Designing a nanobody against a mussel cystatin domain

How can a binder grip a surface where greasy side chains lie among charged ones? This site on a cystatin domain-containing protein from Mytilus galloprovincialis spans a helix, strands and nearby loops, and it offers hydrophobic patches, charges of both signs and exposed backbone.

Target sequence: MAFEPGAYMVERKCGAEEQQLVGSTQMKQAVQRARNGEDPGEMLALTYRSQVVNGFQYVVKVKTADNVFLLLKILQPPGTTRANAQFERLKVTDQIPIDF

Starting nanobody: DVQLVESGGGLVQAGGSLRVSCAASGRTSIVLAMGWFRQAPGKEREFVAAILLSDDSTYYADSVKGRFTISRDSAKNTVYLQMNSLKPEDTAVYYCAADREFGPEIGTRASEYDYWGQGTQVTVSS

Numbering runs sequentially along each chain rather than by an antibody scheme. Every structure and binding outcome here comes from computation, and nothing has been measured.

At the start, the binder's CDR3 lies along the target's strand from Phe87 to Val92, while CDR1 and CDR2 reach the helix around Ala34 and Arg35. Each candidate mutates the binder and is compared with the parent, the best design so far.

Candidate 1. How do Leu53Trp and Phe102His change affinity for the target? Result: they probably lower it sharply. In the parent, CDR2's Leu53 only grazes target Asn36, while CDR3's Phe102 rests against target Ala34 and Phe87 and pairs its backbone with Leu90. The candidate has no reliable placement. Polar histidine may suit that greasy patch poorly, but the bulky tryptophan could also contribute.

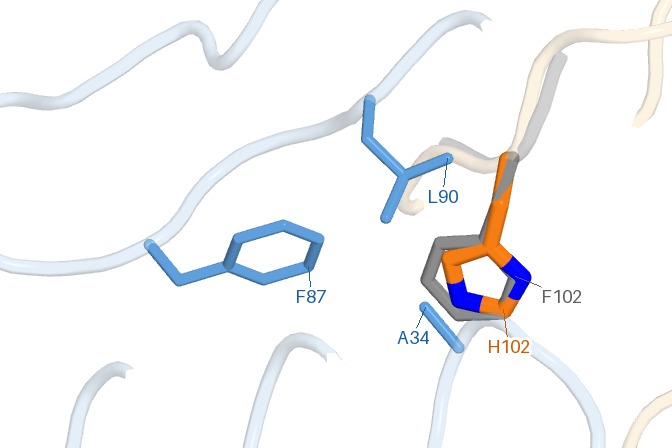
Phe102His near target Ala34, Phe87 and Leu90, with the old side chain gray, the new one orange and target residues blue. Only one of the repeated predictions is pictured each time, with dashes for its possible hydrogen bonds; the text counts only contacts that most of the models share.

Candidate 2. Is the Ile30Leu, Pro104Leu variant a downgrade from the parent? Result: yes, a large predicted downgrade. Ile30 in CDR1 normally touches target Val92, and Pro104 in CDR3 leans on target Arg89. The variant's position is now uncertain. Both replacements are hydrophobic, so side-chain shape or the loss of proline's rigidity may be responsible.

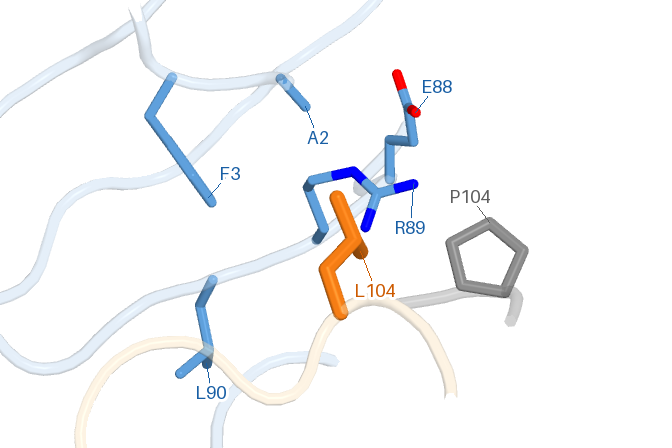
Pro104Leu laid onto the parent's pose, near target Glu88, Arg89 and Leu90.

Candidate 3. What is the binding consequence of Ser54Ile with Glu101Asp? Result: greatly reduced predicted binding. The parent's Ser54, in CDR2, sits against target Ala34. Its Glu101, in CDR3, contacts target Phe3 and Lys91 and forms a salt bridge with Arg89. No dependable complex emerges. Aspartate keeps the charge but may fall short, and isoleucine may crowd the helix.

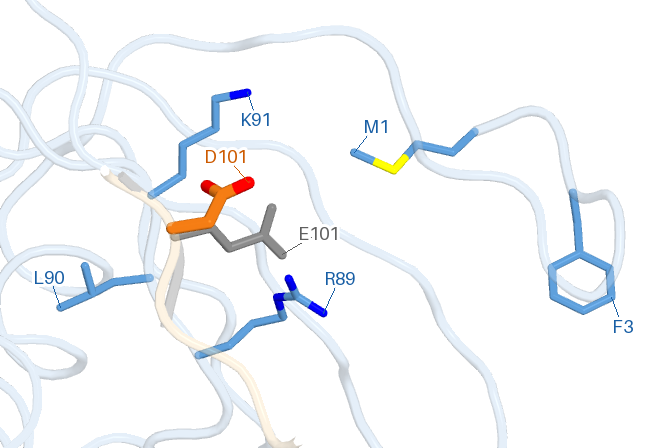
Glu101Asp near target Phe3, Arg89 and Lys91.

Candidate 4. What do Glu101Asp and Phe102Ser do to affinity? Result: they probably lower it steeply. The pair shortens the acid that reaches target Arg89 and removes the ring that covers target Ala34 and Phe87. The binder finds no clear seat, plausibly because neighboring CDR3 contacts weaken together.

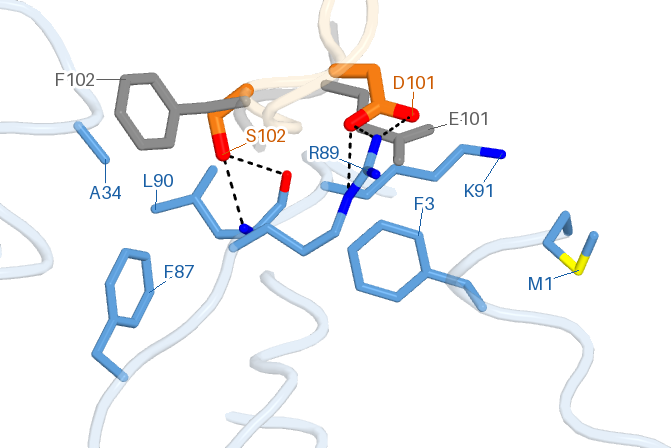
Glu101Asp and Phe102Ser near target Ala34, Phe87, Arg89 and Lys91.

Candidate 5. Should Ser29Gln with Phe102Gly be considered a downgrade? Result: yes, a predicted downgrade. Ser29 in CDR1 only brushes target Arg35 and Glu38, whereas glycine at 102 leaves nothing to cover target Ala34 and Phe87. The modelled arrangement is unreliable. The missing ring is the likelier cause, though the contacts do not explain why this loss is milder than the previous ones.

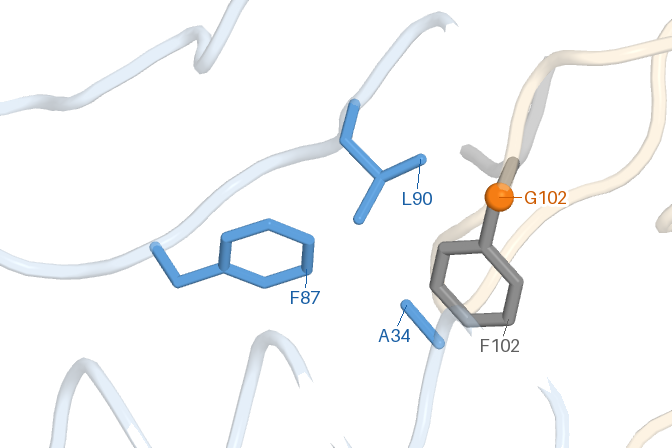
Phe102Gly near target Ala34, Phe87 and Leu90.

Candidate 6. In summary, how does the Glu101Asp, Phe102His variant bind? Result: much more weakly, by prediction, and without a trustworthy pose. Histidine restores a ring opposite target Ala34 and Phe87, but a smaller, more polar one, while aspartate again shortens the reach toward target Arg89. Neither mutation is tested alone, so their shares are unknown.

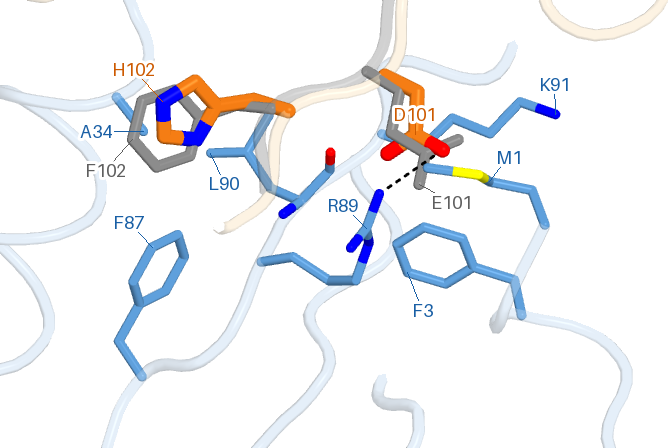
Glu101Asp and Phe102His near target Ala34, Phe87, Arg89 and Lys91.

Candidate 7. How do Leu53Ser and Phe102Met change affinity? Result: they probably lower it greatly. Serine replaces a leucine that hardly meets target Asn36, and methionine offers target Ala34 and Phe87 a flexible hydrophobic chain. The docking is unresolved, which hints that greasiness alone cannot replace a flat ring at 102.

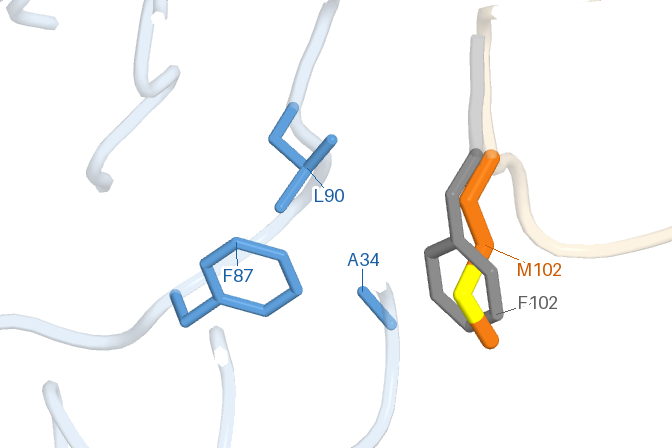
Phe102Met near target Ala34, Phe87 and Leu90.

Candidate 8. Is Leu53Gly a downgrade? Result: no, it is predicted to be essentially a lateral move, and the parent stays. Glycine skims target Asn36 just as leucine does. This side chain seems dispensable, which points further toward position 102 as the trouble in candidate 7.

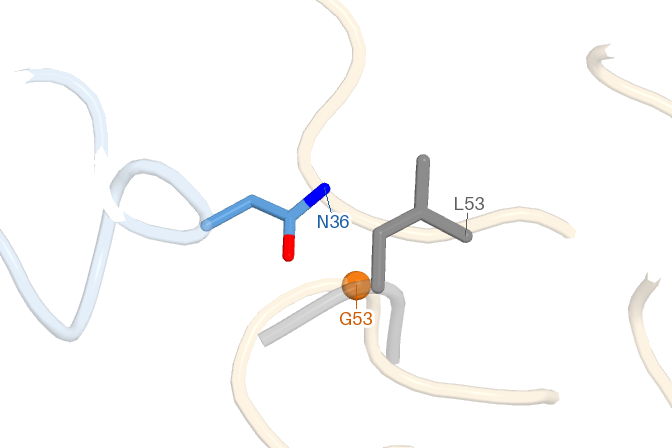
Leu53Gly beside target Asn36.

Candidate 9. What is the binding consequence of Ser29Ile with Arg100Ala? Result: strongly reduced predicted binding. Ser29 is peripheral, but CDR3's Arg100 lies against target Val92, hydrogen-bonds to its backbone and forms a salt bridge with target Asp94. The candidate cannot be placed with confidence. Alanine has neither the length nor the charge of arginine, making it the stronger suspect.

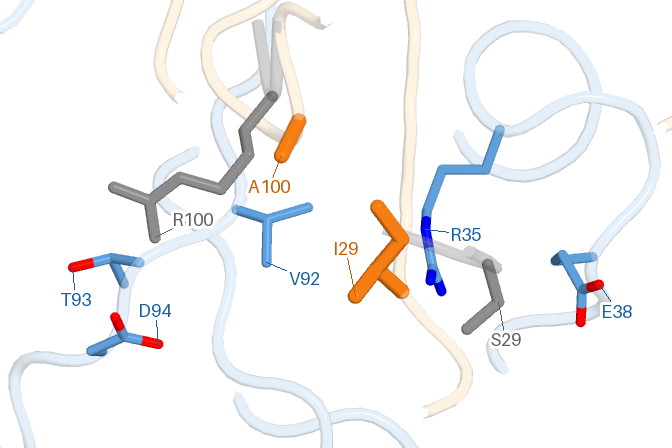
Arg100Ala and Ser29Ile laid onto the parent's pose, near target Arg35, Glu38, Val92 and Asp94.

Candidate 10. How does Pro104Glu change affinity? Result: it probably lowers it. Proline's contact with target Arg89 gives way to an uncertain pose. Glutamate might pair with that arginine, but target Glu88 is also close. Since the leucine variant also fares poorly, losing proline's hold on the loop shape is a plausible shared cause.

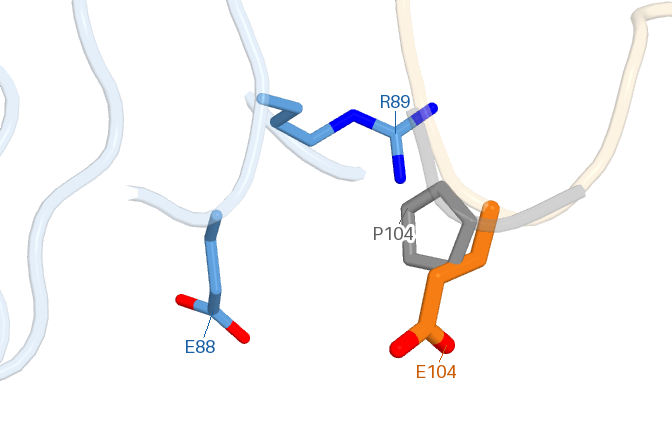
Pro104Glu near target Glu88 and Arg89.

Candidate 11. Is Arg27Tyr with Phe102Leu a downgrade? Result: yes, a severe one in the prediction. Tyrosine cannot make the salt bridge that CDR1's Arg27 forms with target Asp94, and leucine offers target Ala34 and Phe87 no aromatic face. No convincing complex forms, and either mutation could be the reason.

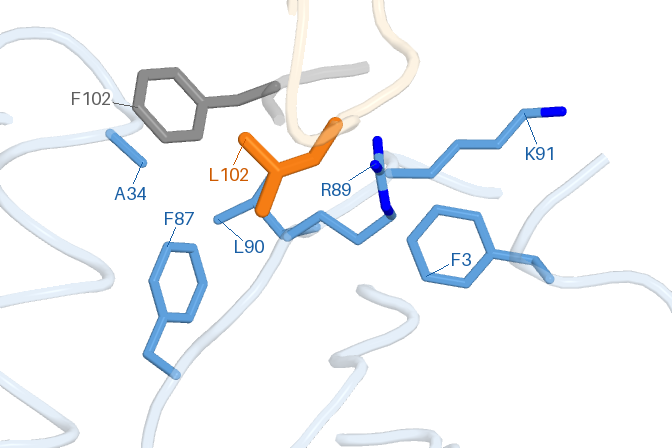
Phe102Leu laid onto the parent's pose, near target Ala34, Phe87 and Leu90.

Candidate 12. What does Asp99Ser mean for binding? Result: enhanced predicted binding, and this candidate becomes the parent. Neither residue at this CDR3 position keeps steady contact with the target, but the binder's Glu101 now nestles against target Arg89 as well as pairing with its charge. The benefit looks indirect, perhaps because removing a charge lets the loop settle differently.

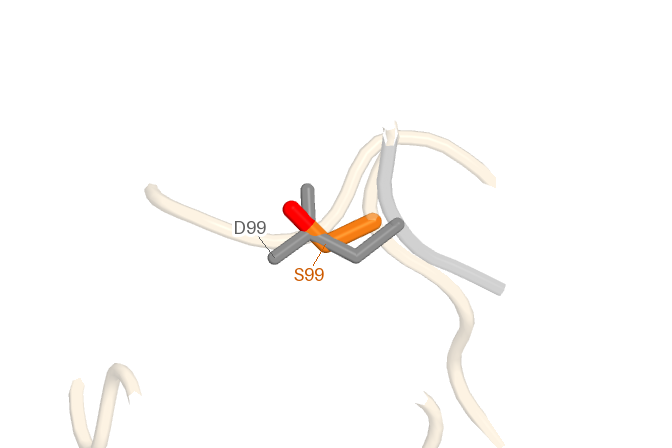
Asp99Ser, with no target residue close enough to be drawn.

Candidate 13. How do Glu101Tyr and Gly103Asn change affinity? Result: they probably lower it. Tyr101 keeps contact with target Phe3 and Lys91 and hydrogen-bonds to the backbone of Ala2, but loses the Arg89 salt bridge. Asn103 hydrogen-bonds to target Arg89, which glycine only brushes, and Ser29 gains a backbone bond to target Arg35. However, Arg27 loses its salt bridge with target Asp94, and Arg100 loses a hydrogen bond to target Val92. The new bonds apparently fail to repay those losses, even though the binder's Asp1 no longer sits near the like charge of Asp94.

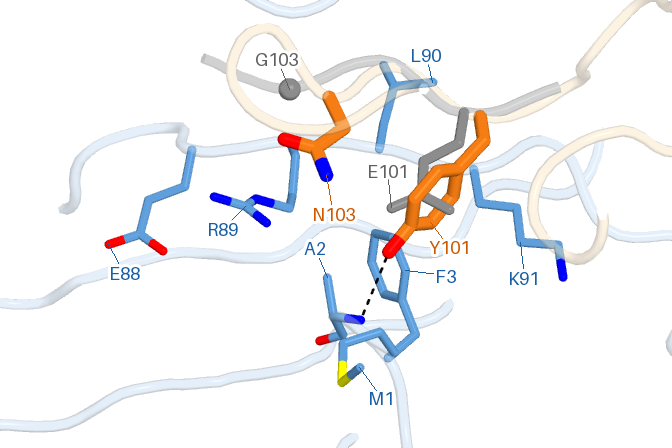
Glu101Tyr and Gly103Asn near target Ala2, Phe3, Arg89 and Lys91.

Candidate 14. Should Leu53Gly with Phe102Tyr be considered a downgrade? Result: no, it is a predicted upgrade, and both mutations pass to the new parent. Tyr102 preserves the contacts with target Ala34 and Phe87 and the backbone pairing with Leu90. Gly53 lightly touches target Arg33 and Asn36, while Ser54 gains a backbone bond with the former and contact with the latter. Leu32 reaches target Val92, though Glu101 loosens against target Arg89. Leu53Gly alone is neutral in the earlier parent, so the gain may come from tyrosine or from the combination.

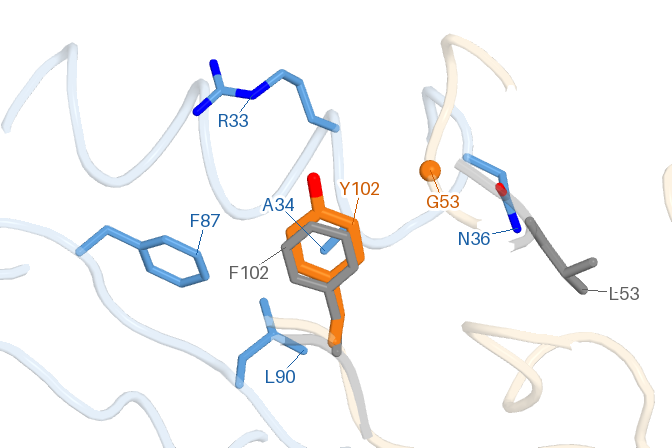
Phe102Tyr and Leu53Gly near target Arg33, Ala34, Asn36, Phe87 and Leu90.

Candidate 15. What is the binding consequence of Leu32Tyr with Leu52Arg? Result: enhanced predicted binding, and both are carried forward. In CDR1, Tyr32 retains leucine's contacts with target Arg35, Leu90 and Val92 and adds a hydrogen bond to Arg35. Position 52 in CDR2 has no lasting target contact before or after. Ile30 now meets target Val68, and Tyr102 lies against target Leu90. Ser54 trades its candidate 14 gains for a backbone bond to target Asn36, and Arg27 loses its salt bridge with target Asp94. A ring with a polar tip plausibly suits this mixed surface, but Arg52 may help indirectly.

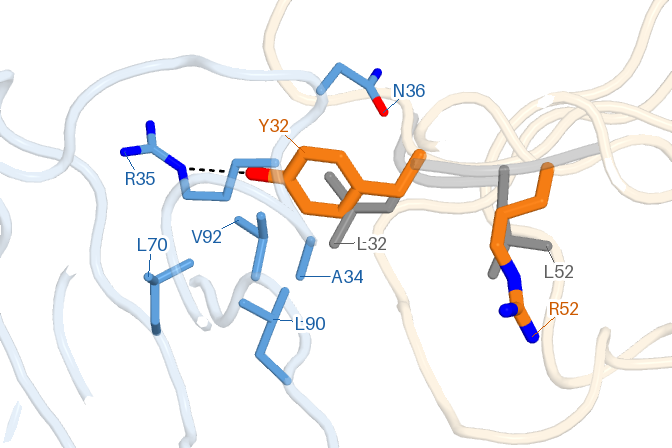
Leu32Tyr and Leu52Arg near target Arg35, Asn36, Leu90 and Val92.

Candidate 16. How do Arg27Lys and Ser54Pro change affinity? Result: they probably lower it sharply. Lys27 gives up arginine's faint contact with target Asn67 and Val68. Pro54 touches target Asn36 but loses the backbone bond to it, perhaps because proline has no amide hydrogen and restricts the loop. CDR1 also slips: Ile30 leaves target Val68, and Val31 and Tyr32 lose hydrogen bonds to target Asn36 and Arg35, respectively.

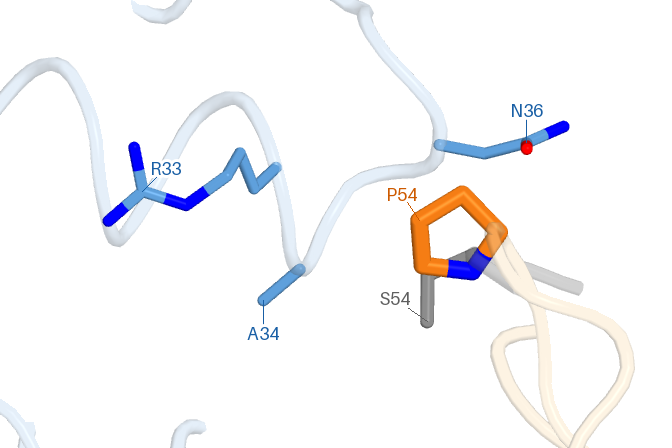
Ser54Pro near target Arg33, Ala34 and Asn36.

Candidate 17. Is Tyr32Arg with Tyr102Lys a downgrade? Result: yes, a major predicted downgrade, with no credible pose. The parent's rings together cover target Ala34, Phe87, Leu90 and Val92. Their replacements bring positive charge to that greasy surface, close to target Arg35, so poor packing and repulsion may both contribute.

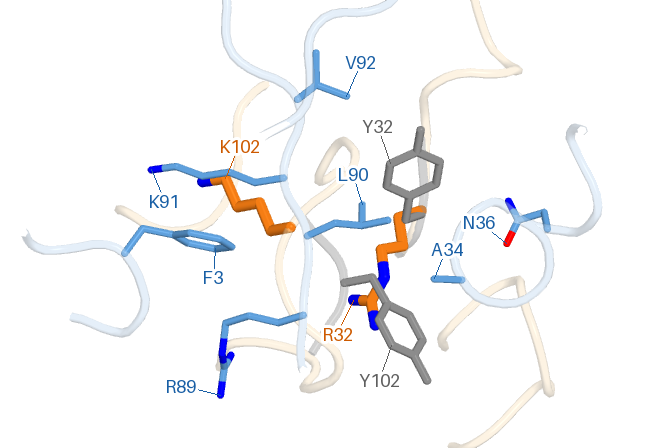
Tyr32Arg and Tyr102Lys laid onto the parent's pose, near target Ala34, Leu90 and Val92.

Candidate 18. How does the Ser54Asp, Pro104Ser variant bind? Result: far more weakly, according to the prediction. The parent's Ser54 bonds through its backbone to target Asn36, and Pro104 rests on target Glu88 and Arg89. The variant's placement is doubtful. Serine may loosen CDR3, and aspartate may fit poorly by the helix, but the effects cannot be separated.

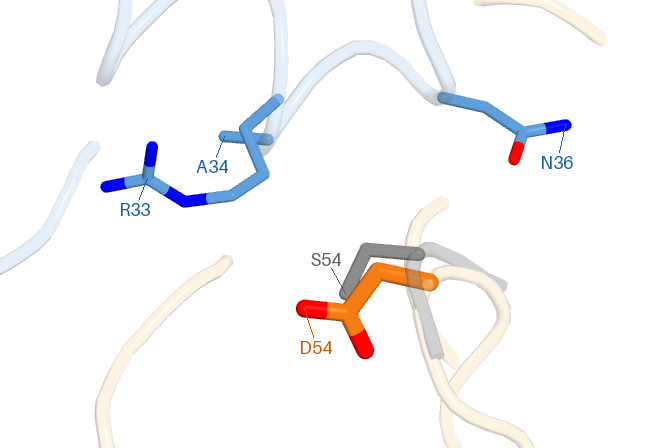
Ser54Asp near target Arg33, Ala34 and Asn36.

The best design overall is candidate 15, which carries Leu32Tyr, Leu52Arg, Leu53Gly, Asp99Ser and Phe102Tyr. It is predicted to bind far better than the start, with moderate confidence in the interface.

Final sequence: DVQLVESGGGLVQAGGSLRVSCAASGRTSIVYAMGWFRQAPGKEREFVAAIRGSDDSTYYADSVKGRFTISRDSAKNTVYLQMNSLKPEDTAVYYCAASREYGPEIGTRASEYDYWGQGTQVTVSS

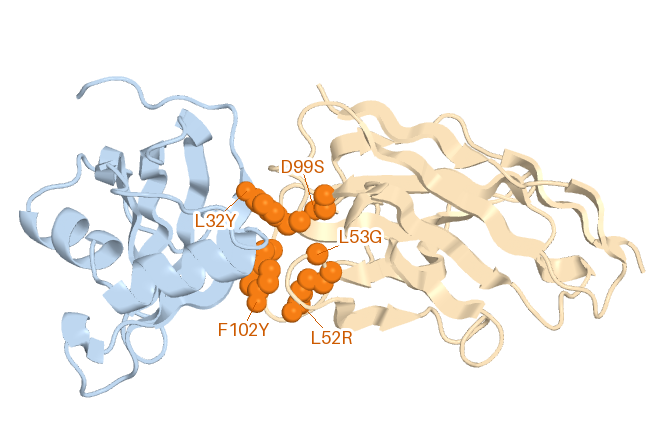
The whole final complex, with the target pale blue, the binder pale orange and side chains that differ from the start as orange spheres.

What does this target want from a binder? The predictions favor a CDR3 whose backbone pairs with target Leu90 and Val92 through positions 102 and 100. They favor arginine at 100 for target Asp94, glutamate at 101 beside target Phe3 and Lys91, tyrosine or phenylalanine at 102 over target Ala34 and Phe87, and proline at 104 against target Glu88 and Arg89. Just before this stretch, serine does better than aspartate at 99.

In the other loops, the favored design has Ile30 against target Val68 and Val92, Tyr32 spanning target Arg35, Leu90 and Val92, and backbone bonds from Val31 and Ser54 to target Asn36. Position 53 needs no side chain.

The predictions discourage replacing Pro104 or Ser54, shortening Arg100 or Glu101, and putting charged residues in place of the rings at 32 and 102. They also discourage histidine or nonaromatic residues at 102. Most of these cautions rest on paired mutations, so they are less certain for any single position.